Engineer: A tryptophan sits at this site, near a loop bearing a valine, a leucine and two arginines. The target is a PASTA domain-containing protein from Mycobacteriaceae, possibly just one domain of it.

Target sequence: MVVPTSAPTRSWTMPDLTGRNLQAAQDAIQALTNDEVFFTSSTDLTGRGRNQVLDRNWQVCTSTPAPGATFTKDTAINFGVVRVDTERCP

Starting minibinder, 66 residues: NFKYPFTLMDLLKNGSIKQLKDIVDDLKQGIDKGYGDELVQVDKNGRTKTIRQLYDMFLKRLKEKQ

Backbone model:
Amino acid sequence: MVVPTSAPTRSWTMPDLTGRNLQAAQDAIQALTNDEVFFTSSTDLTGRGRNQVLDRNWQVCTSTPAPGATFTKDTAINFGVVRVDTERCP
Amino acid sequence: NFKYPFTLMDLLKNGSIKQLKDIVDDLKQGIDKGYGDELVQVDKNGRTKTIRQLYDMFLKRLKEKQ
């Protein structure tokens, strides 16, 4: 039996969102958590420091927490991303 | 969270030429794919702008810095 922390905080299992565009990945987290986790962050894995403005232009290569890990509303979620169509996940 | 909406308005005001070019390219790709009317939140107060509006704003700013 896995019991939540001292507060009855809901938890979820991180789905495998690799290969999805960033918009779809964020939508999936919002749907999974009923908007309790509404925003996530993302990082340009090429090291170029580009901002992800239109999430549909970016694909998910990695997530923290990793697929299968447990997270809560207090967990920072970050997607490592590159451009769709023209870049490949490293 | 990333959708830390202030970032786009801060970048509009303070972004380097490289940052502005990267943003313009991202927005242009979205327009070319037909997403020009999609709304993006630009601050934590829920203010939104379309991809096309942002493209026009960032392109203007890029030209001002060049």

How do they meet?

Analyst: Every structure and outcome here is a computational estimate, and none has been measured. The binder's second helix lies against that loop. Its Asp26 hydrogen-bonds to the backbone of target Val53 and Leu54, and to Asn57 and the tryptophan, Trp58. Binder Leu8, Ile23 and Leu27 surround target Val53, while binder Tyr35 and Ile51 rest against Leu54.

Engineer: What does N1D+L8V+Y35F do to the binder?

Analyst: It is predicted to be harmful. Binder Val8 only grazes target Val53, and Phe35 loses the tyrosine's contacts with target Leu54 and Arg56. Position 1 has no steady partner either way. Binder Gln19 gains a hydrogen bond to target Asn51, but Asp26 stops packing against Val53. Thinner packing may be responsible, though no single replacement can be blamed.

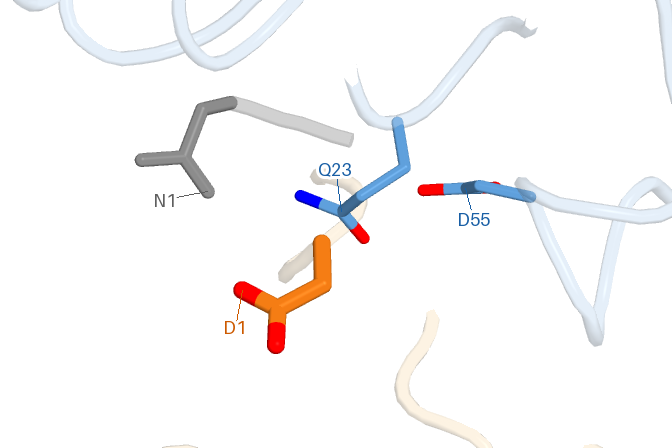
N1D near target Gln23 and Asp55, with the old binder laid onto the new pose, the old side chain gray, the new one orange and target residues blue. Only one of the repeated predictions is pictured each time, with dashes for its possible hydrogen bonds; a bond that most other predictions lack is treated as absent in the text.

Engineer: And F2S?

Analyst: That should be harmless, with no predicted gain. Binder Phe2, in a loop, has no lasting contact, whereas serine hydrogen-bonds to target Gln26. Such a bond may merely replace one with water. The start remains the running best.

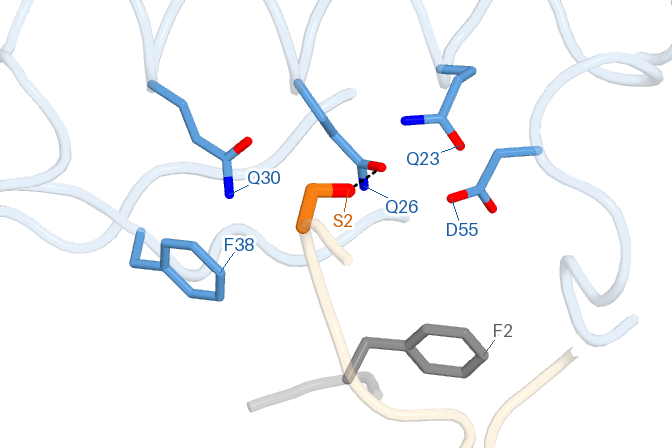
F2S near target Gln23, Gln26, Gln30, Phe38 and Asp55, with the old binder laid onto the new pose.

Engineer: What about D26E?

Analyst: This mutant is expected to be a weaker binder. Glutamate keeps the aspartate's hydrogen bonds and adds packing against target Leu54, Asn57 and Trp58, so the contacts alone don't explain the loss. Perhaps the longer side chain fits only with strain.

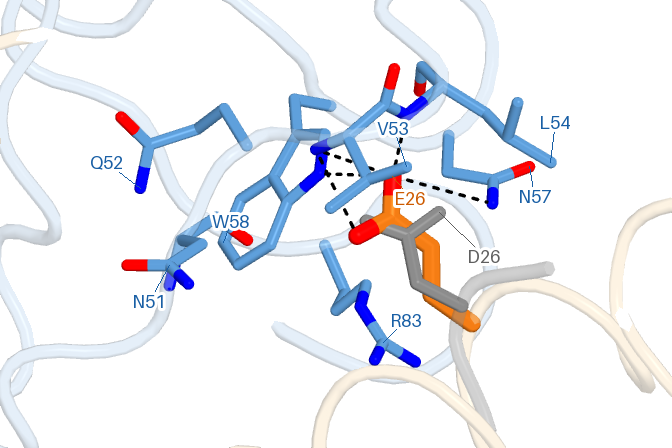
D26E among target Val53, Leu54, Asn57, Trp58 and Arg83.

Engineer: How does I51M fare?

Analyst: It is predicted to be very harmful. Ile51, in the binder's third helix, leans on target Leu54, and with methionine no reliable bound arrangement emerges. A flexible, unbranched chain may support that leucine poorly.

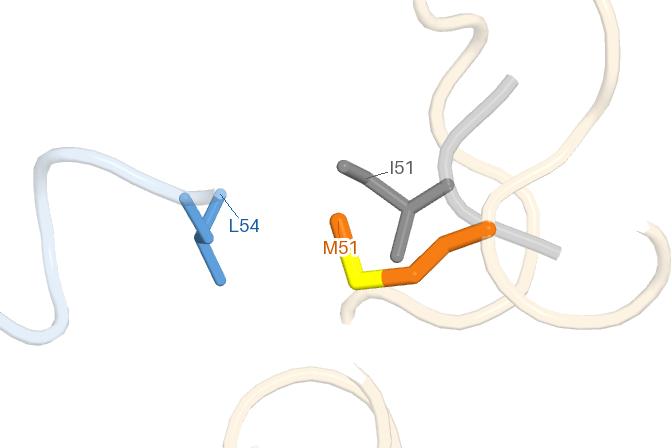
I51M beside target Leu54.

Engineer: What happens with D26L?

Analyst: A far weaker binder is expected, and its placement is uncertain. Leucine resembles aspartate in shape, but its side chain cannot hydrogen-bond to the target loop, suggesting that shape alone is insufficient.

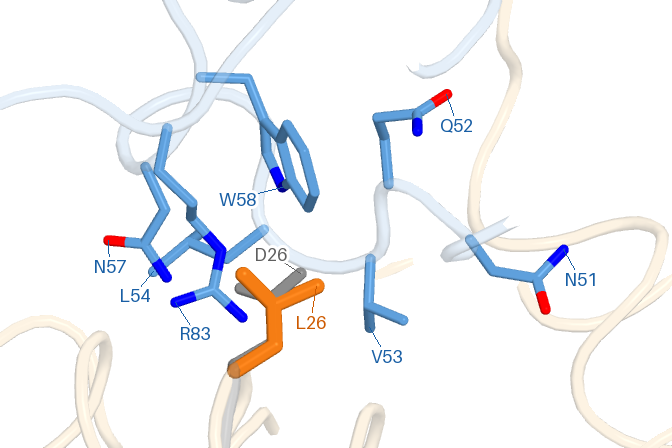
D26L laid onto the earlier pose, near target Val53, Leu54, Asn57 and Trp58.

Engineer: And D26I?

Analyst: Also very harmful in the prediction, with no trustworthy complex. Isoleucine would presumably cover the target's polar groups while depriving them of the partner that aspartate supplies.

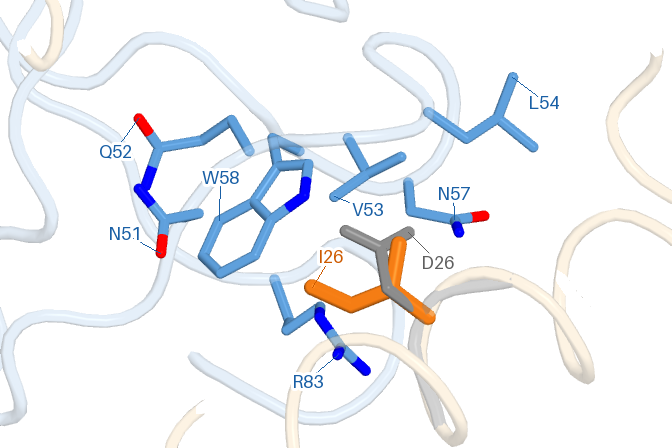
D26I superimposed on the earlier pose, with target Val53, Leu54, Asn57 and Trp58.

Engineer: What does D22E do?

Analyst: It is expected to give a much weaker binder. Asp22, in the binder's second helix, lies against target Arg50, while the mutant cannot be placed with confidence. The charge is unchanged, so side-chain length probably matters.

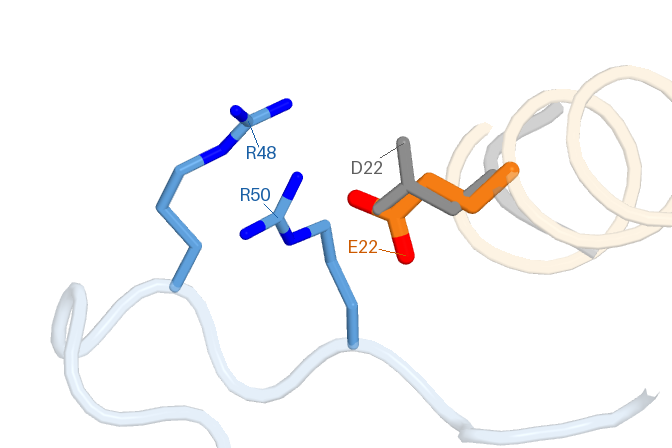
D22E beside target Arg48 and Arg50.

Engineer: How about E38S?

Analyst: The replacement is predicted to be harmless, but no improvement, so it is not kept. Glu38, in a binder loop, forms a salt bridge with target Arg56, and serine has no steady partner. That bridge apparently contributes little overall.

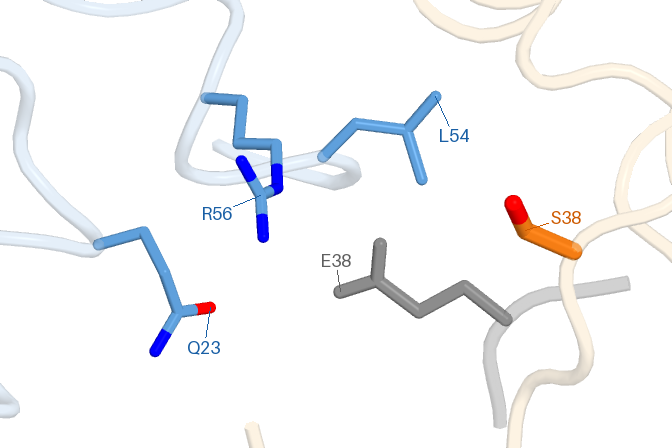
E38S with target Gln23, Leu54 and Arg56.

Engineer: What comes of D26P?

Analyst: A large loss in predicted binding, with no dependable pose. Proline removes the carboxylate that engages the target loop, and it may also distort the binder's helix.

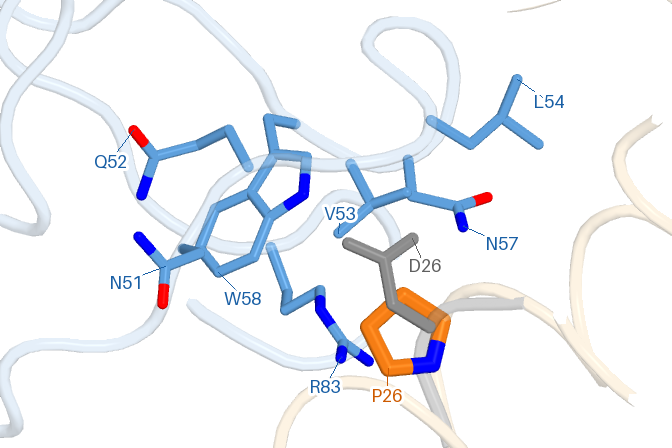
D26P laid onto the earlier pose, among target Val53, Leu54, Asn57 and Trp58.

Engineer: And K3Y+D26W+Q41Y?

Analyst: Together they are predicted to be very harmful, leaving the complex unresolved. Binder Lys3 originally forms a salt bridge with target Asp55, while Gln41, in a binder strand, has no regular contact. Losing Asp26 could be enough, judging by its other replacements, but these effects cannot be separated.

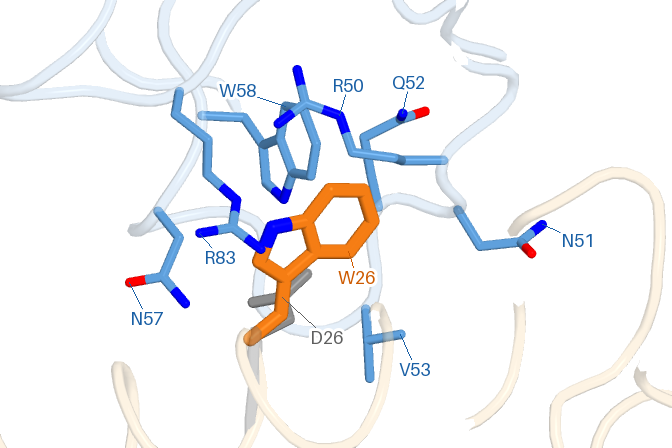
D26W overlaid on the earlier pose, near target Arg50, Val53, Asn57, Trp58 and Arg83.

Engineer: What does G15A change?

Analyst: Predicted binding stays about level. Neither residue at this binder loop position holds a target contact. Binder Phe2 settles against target Phe39 without evident benefit, and the start is still the running best.

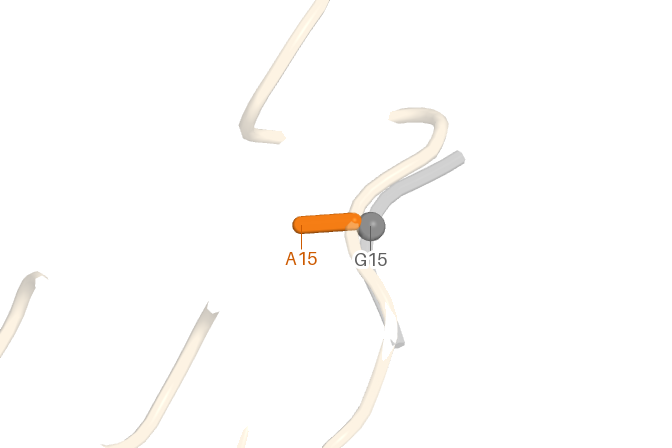
G15A, with no target residue close enough to draw.

Engineer: How does D26V do?

Analyst: This mutant is expected to bind far more weakly, and it has no convincing position on the target. Valine is compact, which points to the missing hydrogen bonds more than to bulk, though it also suits helices poorly.

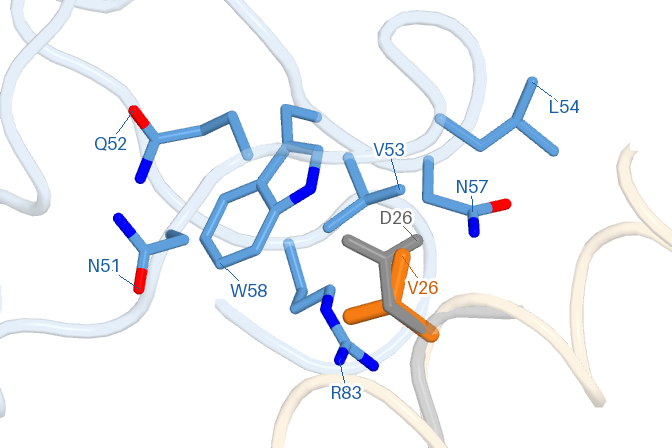
D26V laid onto the earlier pose, beside target Val53, Leu54, Asn57 and Trp58.

Engineer: And D22F?

Analyst: It is predicted to be very harmful. Where aspartate meets target Arg50, phenylalanine yields no reliable model of the complex. Taken with D22E, this suggests that larger side chains fit badly here, whether charged or not.

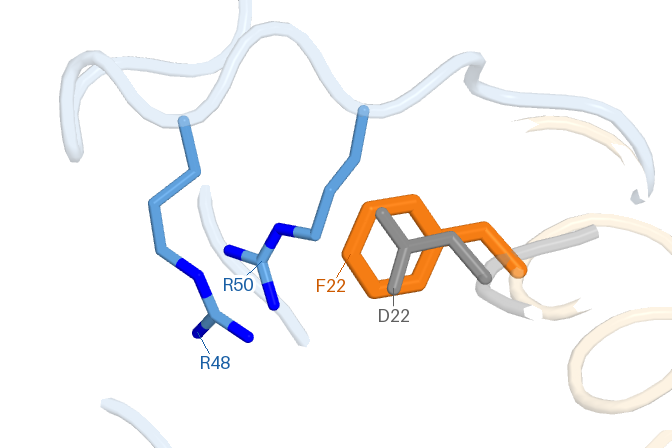
D22F near target Arg48 and Arg50.

Engineer: What about Q29E?

Analyst: A weaker binder is expected. Gln29, on the binder's second helix, rests on target Asn57 and hydrogen-bonds to Arg83. Glutamate keeps the packing and forms a salt bridge with Arg83, but binder Asp25 loses its own bridge to that arginine, so the acids may compete. New contacts from binder Asn1 to target Gln23 and binder Phe2 to target Phe39 evidently don't compensate.

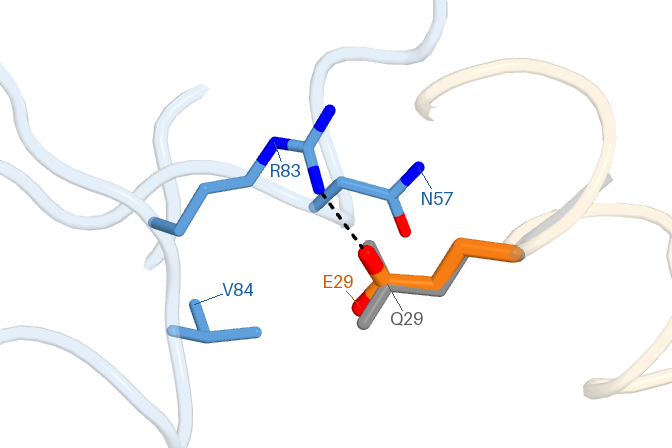
Q29E with target Asn57, Arg83 and Val84.

Engineer: How does D22G+L27F+Q29S turn out?

Analyst: The combination is predicted to be harmful, so the start stays in place. Binder Gly22 loses contact with target Arg50, and Ser29 hardly reaches target Asn57 and Arg83. Binder Phe27 stays against target Val53 and, like Asp26, gains packing with Leu54. The losses plausibly outweigh that gain, but no replacement is isolated.

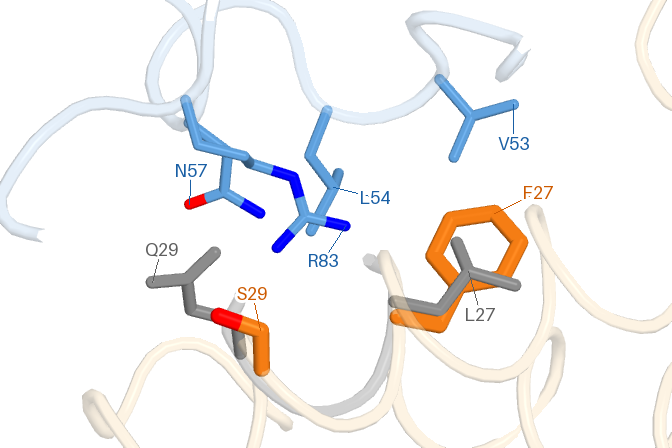
L27F+Q29S near target Val53, Leu54, Asn57 and Arg83.

Engineer: What happens with K18Q?

Analyst: It is predicted to be helpful, and this mutant becomes the running best. Lys18, in the binder's second helix, hydrogen-bonds to the backbone of target Arg48 but brings a positive charge close to that arginine. Neutral glutamine only brushes it. Relief from repulsion seems to be worth more than the lost bond.

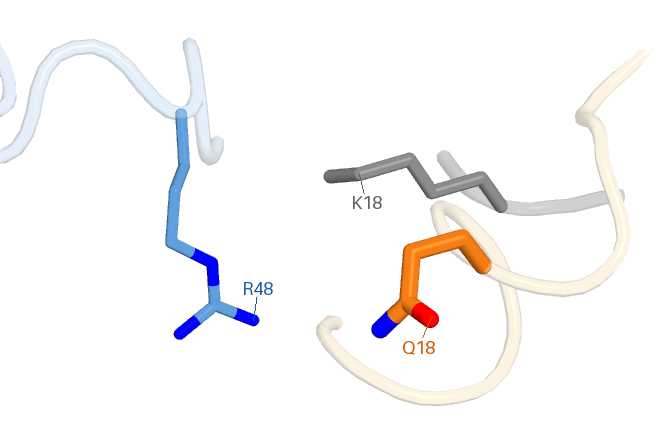
K18Q beside target Arg48.

Engineer: And E38V on top of that?

Analyst: The mutant is expected to be a stronger binder, so E38V is carried forward with K18Q. The salt bridge with target Arg56 gives way to faint contact with Leu54 and Arg56. Serine also removes the bridge, without a gain, so valine's nonpolar surface may help. That is tentative, because the contacts are light and the serine mutant lacks K18Q.

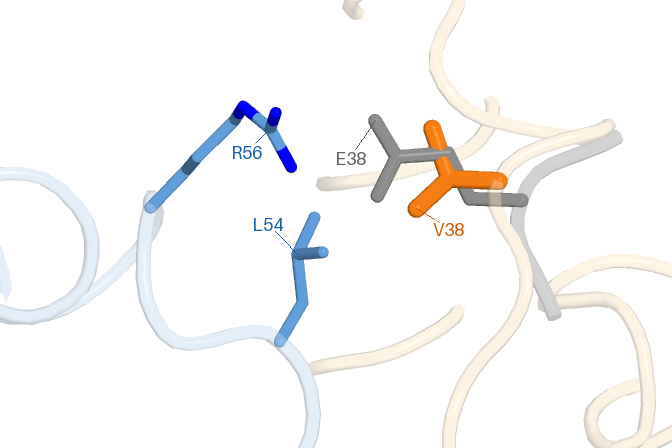
E38V near target Leu54 and Arg56.

Engineer: What does adding Y4H+V24I+Y35E do?

Analyst: The set is predicted to be helpful and joins the running best. Binder His4 just reaches target Gln52, where tyrosine has no steady contact, and position 24 has no target partner before or after. Binder Glu35 gives up the tyrosine's packing against target Leu54 and Arg56 and only skims the arginine, though their charges are complementary. Meanwhile binder Phe2 nestles against target Gln26, Thr40 and Ser41. That shift may explain the gain, but no individual replacement can take the credit.

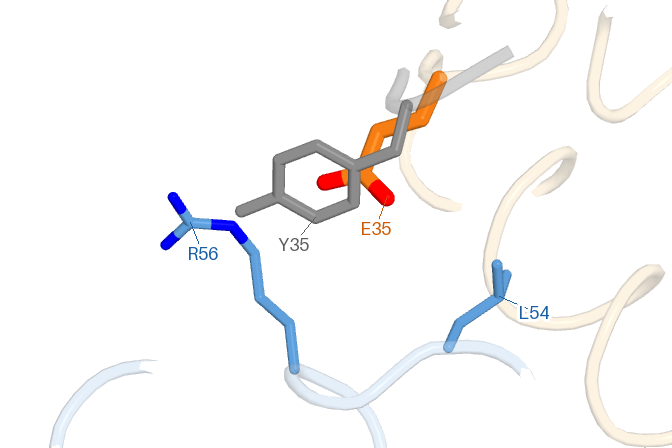
Y35E beside target Leu54 and Arg56.

Engineer: Which design ranks highest overall?

Analyst: The one carrying Y4H+K18Q+V24I+Y35E+E38V. It is expected to be a far stronger binder than the start, and its interface is modelled with confidence.

Its sequence: NFKHPFTLMDLLKNGSIQQLKDIIDDLKQGIDKGEGDVLVQVDKNGRTKTIRQLYDMFLKRLKEKQ

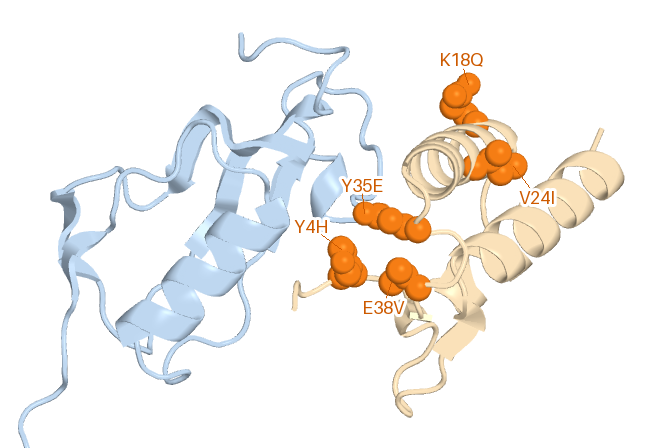
The whole final complex, with the target pale blue, the binder pale orange and side chains that differ from the start as orange spheres.

Engineer: So what does this target want from a binder?

Analyst: The predictions favor aspartate at binder position 26, hydrogen-bonded to the backbone of target Val53 and Leu54 and to Asn57 and Trp58. Around it they favor nonpolar cover for Val53 and Leu54, supplied by binder Leu8, Ile23, Leu27 and Ile51, with Leu11 against target Asn51.

Short acids suit the nearby arginines: in the best design, binder Asp22 meets target Arg48 and Arg50, and binder Asp25 pairs with target Arg83. Neutral glutamine is preferred to lysine at binder position 18 and to glutamate at 29, and valine is favored at 38. Binder Phe2 and the Lys3 backbone extend the interface around target Thr40, though their contribution is not isolated.

The predictions argue against replacing binder Asp26, even with glutamate, enlarging Asp22, swapping Ile51 for methionine, or placing positive charge beside target Arg48. An added salt bridge is no guarantee of better predicted binding, especially when it takes the partner of an existing one.